Substitutions in a minibinder against a Streptococcus suis G5 domain-containing protein

The target is a G5 domain-containing protein from Streptococcus suis, modelled with this sequence: GDQTTEVITTAKVDRIVRVGTKLAAAQSADLAEAVITEKEIPFDTLYQDDPTLPVGQESEQVAGVTGKINVISIGDQTTEVVTTAKVDRIVRVGTKLAAAQSADLAEAVITEKEIPFDTLYQDDPTLPVGQEFEQVAGVTGKTNVISIGA

The starting binder is: RRRLSPKSLEEIKGIIRLAMEGFEEARERFERAGDNELAREQVRDMRNELVEQTQALREMVDDPEIEALLEELERRLLTPEQREELRRRREAQ

Every structure and binding outcome here is a computed prediction, and nothing has been measured.

Should I prioritize F30Q, in the binder's first helix, when choosing which binders to make?

Result: No, predicted binding falls. F30 rests its ring against target V62 and V87, whereas glutamine finds no lasting partner. Nearby binder residues gain some contacts, but binder I12 loses target A34 and I72. This nonpolar patch probably suits a ring better than a flexible amide. The starting design remains the current lead.

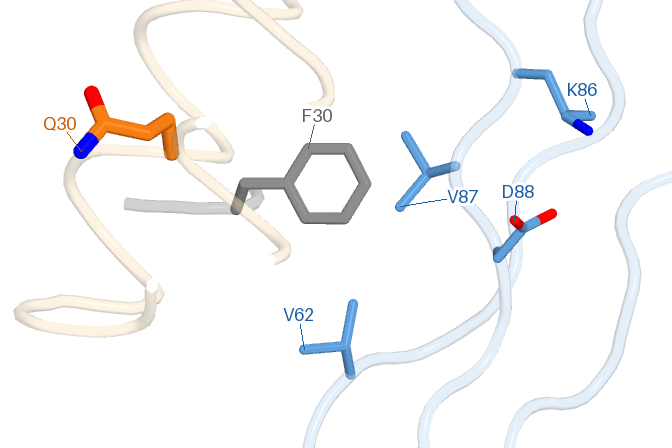
F30Q near target V62, K86, V87 and D88, with the old side chain gray, the new one orange and target residues blue. These views use one predicted model apiece and draw its polar contacts as dashes; only those that persist from model to model count as bonds in the text.

Is the A19E variant predicted to lose affinity for the target?

Result: Yes, and it is set aside. Binder A19, in the first helix, only grazes target V81, V82 and T83. The variant cannot be placed reliably, so its contacts are unknown, but a longer, charged side chain may fit poorly against this largely nonpolar strand.

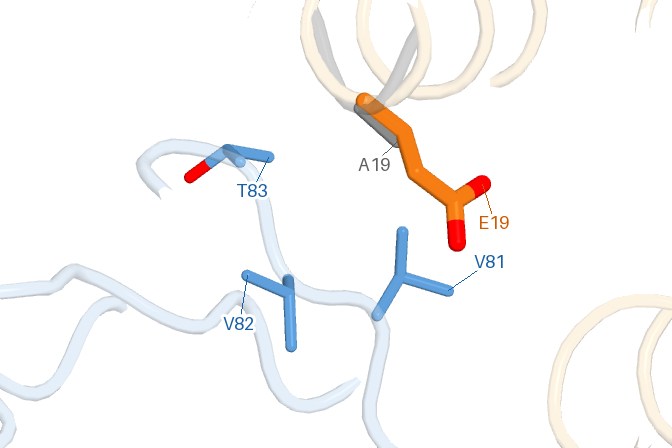
A19E beside target V81, V82 and T83.

Do R2A and L38F together compromise recognition of the target?

Result: Yes, modelled recognition suffers, and neither is kept. Binder R2, in the N-terminal loop, lies against target A32 and I74, while L38, in the second helix, meets target L46 and Q48. No trustworthy complex emerges. Shortening the arginine could remove useful contact and the ring could crowd its site, but this round cannot separate the two.

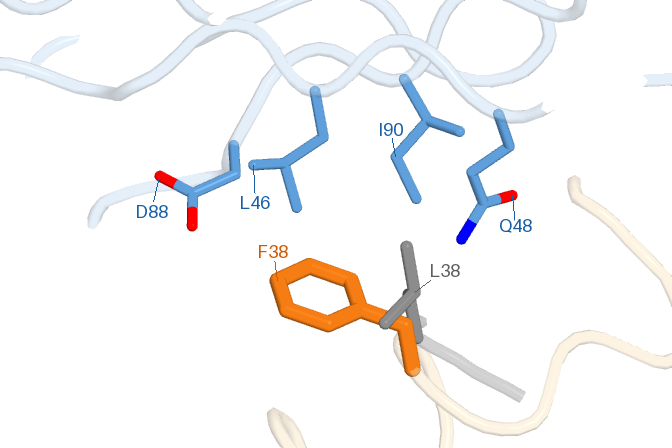
L38F with target L46, Q48, D88 and I90.

If you tried N36L in the binder, what outcome would you anticipate?

Result: A decline in predicted binding, so the current lead stands. Binder N36, in the loop between the first two helices, hydrogen-bonds to target Q48 and Q61. Leucine still touches Q61 but can form neither side-chain bond. These glutamines appear to favor a polar partner.

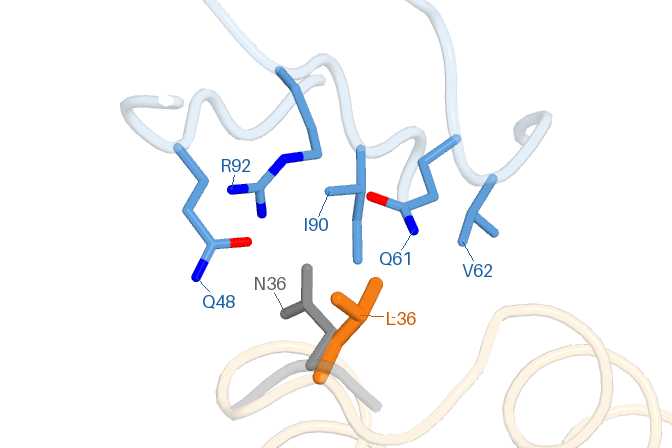
N36L among target Q48, Q61, V62, I90 and R92.

Does L38I deserve priority among the binders to make?

Result: No, computed binding weakens. The leucine sits against target L46 and Q48, and the isoleucine variant has no dependable bound arrangement. Since the two are equally large and similarly nonpolar, shape may be responsible: isoleucine branches closer to the backbone, which restricts it in a helix. L38 stays.

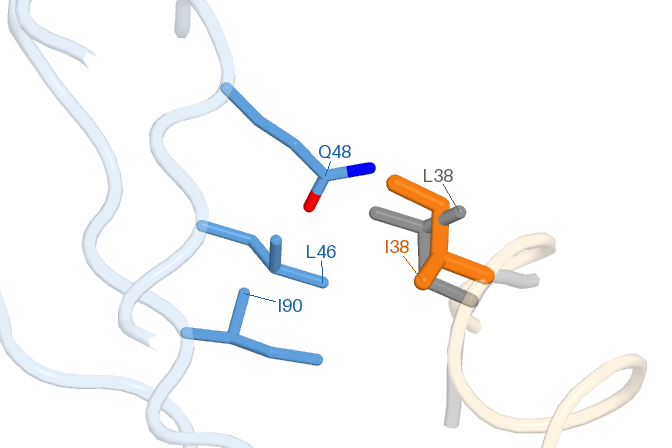
L38I next to target L46, Q48 and I90.

Does the variant carrying R3V and D35V lose affinity?

Result: Yes, predicted affinity drops, and both are discarded. Binder position 3 keeps its hydrogen bond to target A32, which runs between backbones and needs no particular side chain. Binder D35, in the loop after the first helix, brushes target Q61, while valine makes no consistent contact. Neighboring N36 also loses its bond to target Q48. A disturbed loop is plausible, though neither substitution is tested alone.

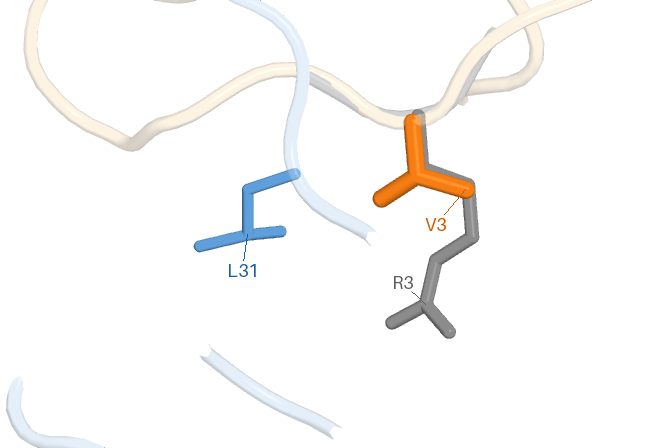
R3V near target L31, with the old binder overlaid on the new pose.

Does I15Y compromise recognition of the target?

Result: Yes, severely in the prediction, so it is dropped. Binder I15, in the first helix, nestles among target I36, N70, I72 and V81. With tyrosine, the model settles on no convincing complex. A site that fits a compact hydrocarbon probably lacks room for a ring and its hydroxyl.

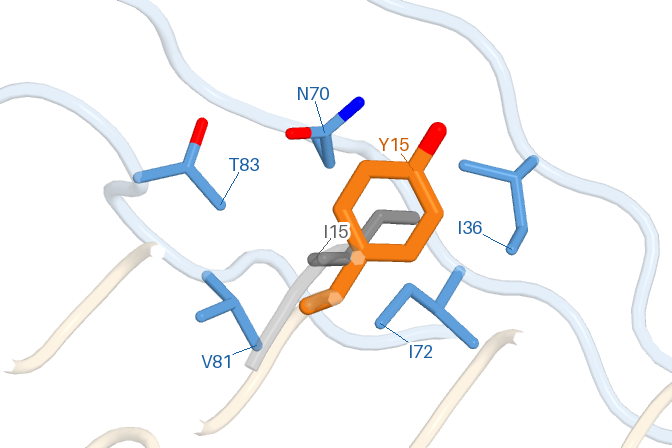
I15Y among target I36, N70, I72, V81 and T83.

What would you anticipate from K7S together with E21Q?

Result: An improvement in predicted binding, and both enter the current lead. Neither original residue, each in the binder's first helix, holds a target contact. The new S7 just reaches target E33, and Q21 remains unengaged. Each substitution removes a charge, but the contacts do not explain the gain, and neither can be credited alone.

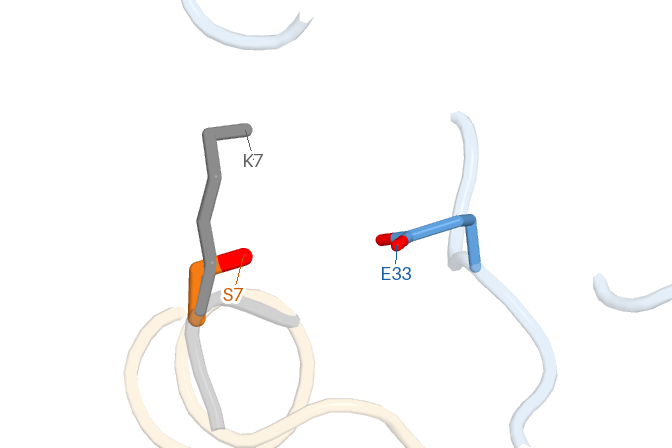
K7S beside target E33.

Should I prioritize A33G?

Result: No, modelled binding falls sharply. Binder A33, at the end of the first helix, leans against target Q61. Glycine makes a backbone hydrogen bond to Q61 but has no side chain to rest there. Losing the methyl group and making the helix more flexible may both cost more than that bond returns. Alanine stays.

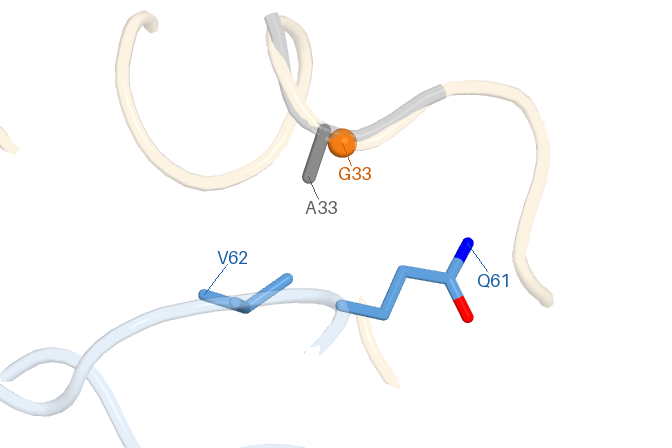
A33G with target Q61 and V62.

Is the G22V variant expected to lose affinity?

Result: Yes, a large loss is predicted, and the current lead is unchanged. Binder G22, in the first helix, skims target T83, T84 and A85. The valine variant yields no reliable placement. Glycine likely lets the helix approach this stretch more closely than a branched side chain allows.

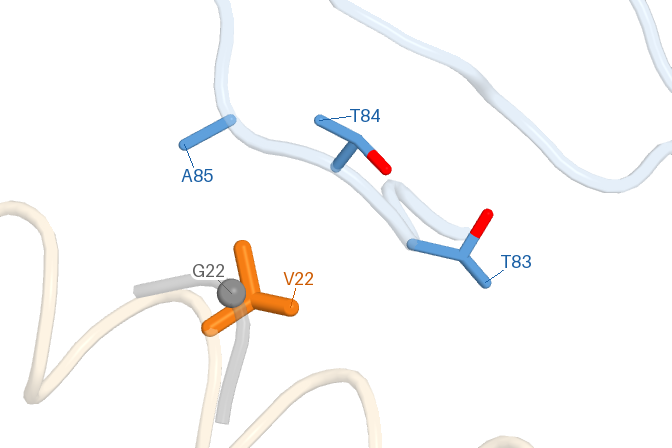
G22V facing target T83, T84 and A85.

Does F30Y compromise recognition of the target?

Result: No, predicted recognition improves greatly, and F30Y joins K7S and E21Q in the current lead. Tyrosine keeps phenylalanine's contacts with target V62 and V87, reaches I90, and hydrogen-bonds to the backbone of D88. Binder A26, R29 and L38 gain contact with target A85, V87 and I90, respectively, although binder Q42 gives up its own bond to the D88 backbone. Given the decline with glutamine, the likely advantage is a polar group added while the ring is preserved.

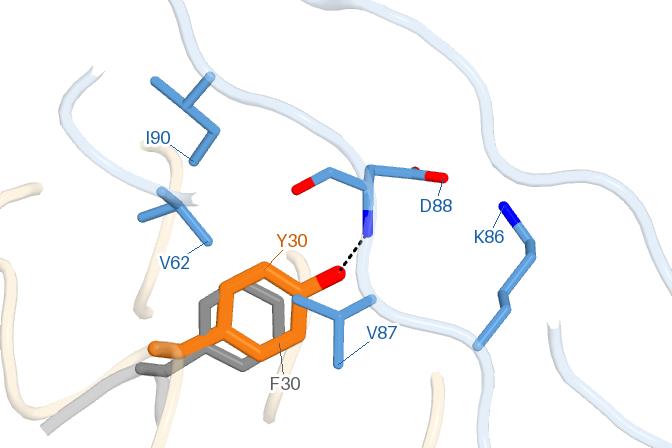
F30Y with target V62, K86, V87, D88 and I90.

If you combined A33F and L57M, what outcome would you anticipate?

Result: A steep decline in computed binding, so neither is adopted. In the current lead, binder A33 both touches target Q61 and bonds to it through the backbone, and phenylalanine keeps only the touch. In the second helix, binder L57 rests on target T79, whereas methionine only brushes I72, T79 and V81. Either change could be responsible.

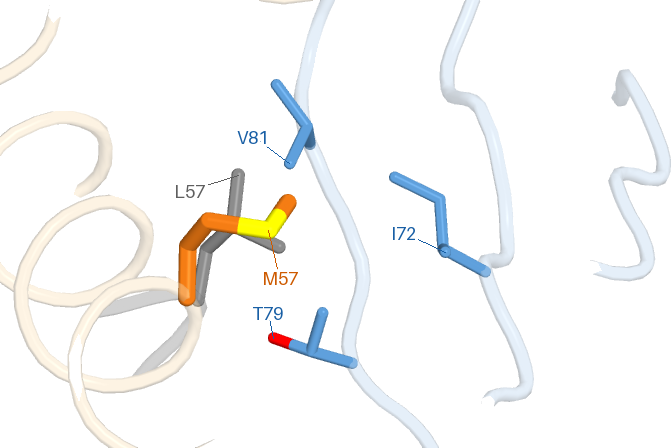
L57M near target I72, T79 and V81.

Should L4R be a priority to make?

Result: No, predicted binding is much weaker, and L4 stays. This leucine in the binder's N-terminal loop covers target A32 and I74. Arginine holds neither, binder R2 loses the same partners, and the backbone bond from binder R3 to A32 disappears. The leucine seems to be a hydrophobic anchor for the loop, a role a charged side chain fills poorly.

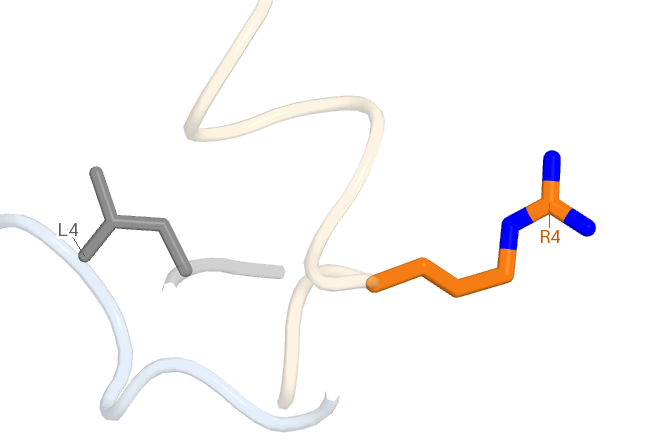
L4R, with the old binder overlaid on the new pose and no target residue near enough to draw.

Does the A33L variant lose affinity for the target?

Result: Yes, predicted affinity falls a long way, and it is not kept. Leucine touches target V62 as well as Q61, but alanine's backbone bond to Q61 is gone. Glycine makes that bond and also fares badly, so the bond alone is insufficient. Alanine may be just the size to provide contact while letting the backbone come close.

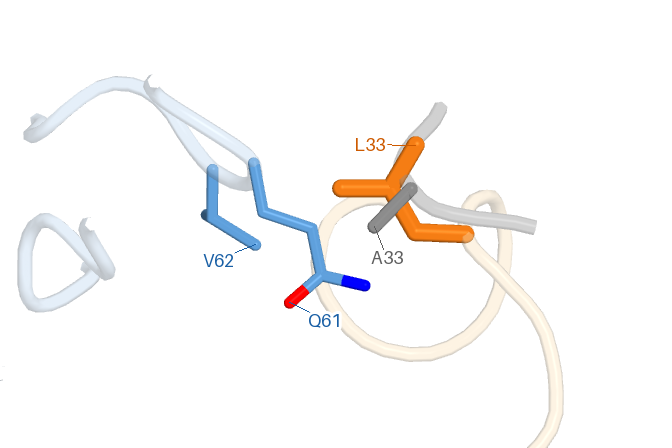
A33L beside target Q61 and V62.

Do F23M and M60Q together compromise recognition?

Result: Yes, modelled recognition is badly impaired, and both are left out. Binder position 23, in the first helix, only grazes target A85 with either side chain. Binder M60, in the second helix, spreads across target I74, Q77, T78 and T79. Glutamine keeps Q77 and hydrogen-bonds to T79 but leaves I74 and T78, and binder I12 loses target A34 and I72. Reduced nonpolar contact could explain the decline, though F23M might also unsettle the binder's fold.

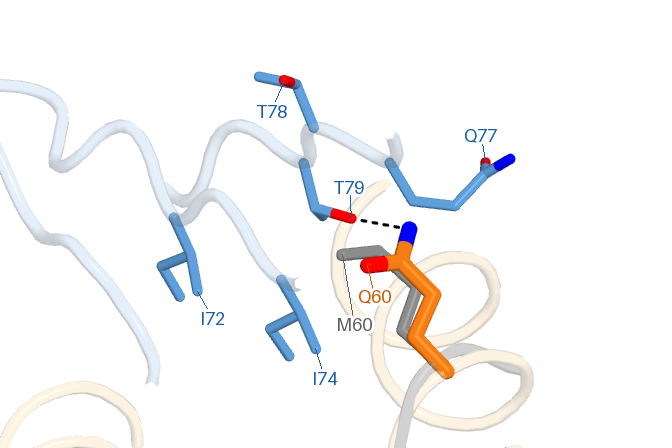
M60Q with target I72, I74, Q77, T78 and T79.

What would you anticipate from E59A?

Result: Essentially no change in predicted binding, so the current lead is retained. Binder E59, in the second helix, has only a glancing contact with target Q77, and alanine has no persistent one. The glutamate appears to contribute little.

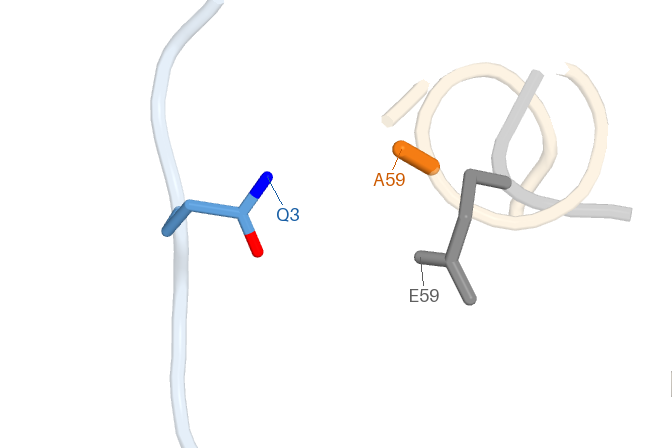
E59A with target Q3.

The best design overall carries K7S, E21Q and F30Y, and is predicted to bind far better than the start, with a confidently modelled interface. Its sequence is: RRRLSPSSLEEIKGIIRLAMQGFEEARERYERAGDNELAREQVRDMRNELVEQTQALREMVDDPEIEALLEELERRLLTPEQREELRRRREAQ

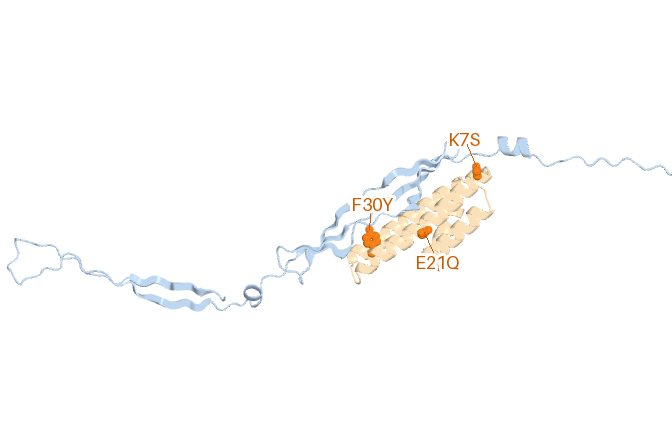
The whole final complex, with the target pale blue, the binder pale orange and the side chains that differ from the start as orange spheres.

What does this target want from a binder?

The predictions favor well-fitted nonpolar contact along its strands and loops, supported by hydrogen bonds. At binder position 30 they favor tyrosine, with a ring for target V62, V87 and I90 and a hydroxyl for the D88 backbone. They also favor leucine at 4 against target A32 and I74, isoleucine at 15 among I36, I72 and V81, leucine at 38 against L46, and asparagine at 36 for Q48 and Q61. Methionine at 60 and the pairing of S7 with Q21 are worth keeping, though the evidence comes only from combined substitutions.

Where the first helix runs close to the target, the predictions favor small residues: alanine at 19, glycine at 22 and alanine at 33. They argue against enlarging these or I15, shrinking A33 to glycine, putting a charge at position 4, or giving up the ring at position 30.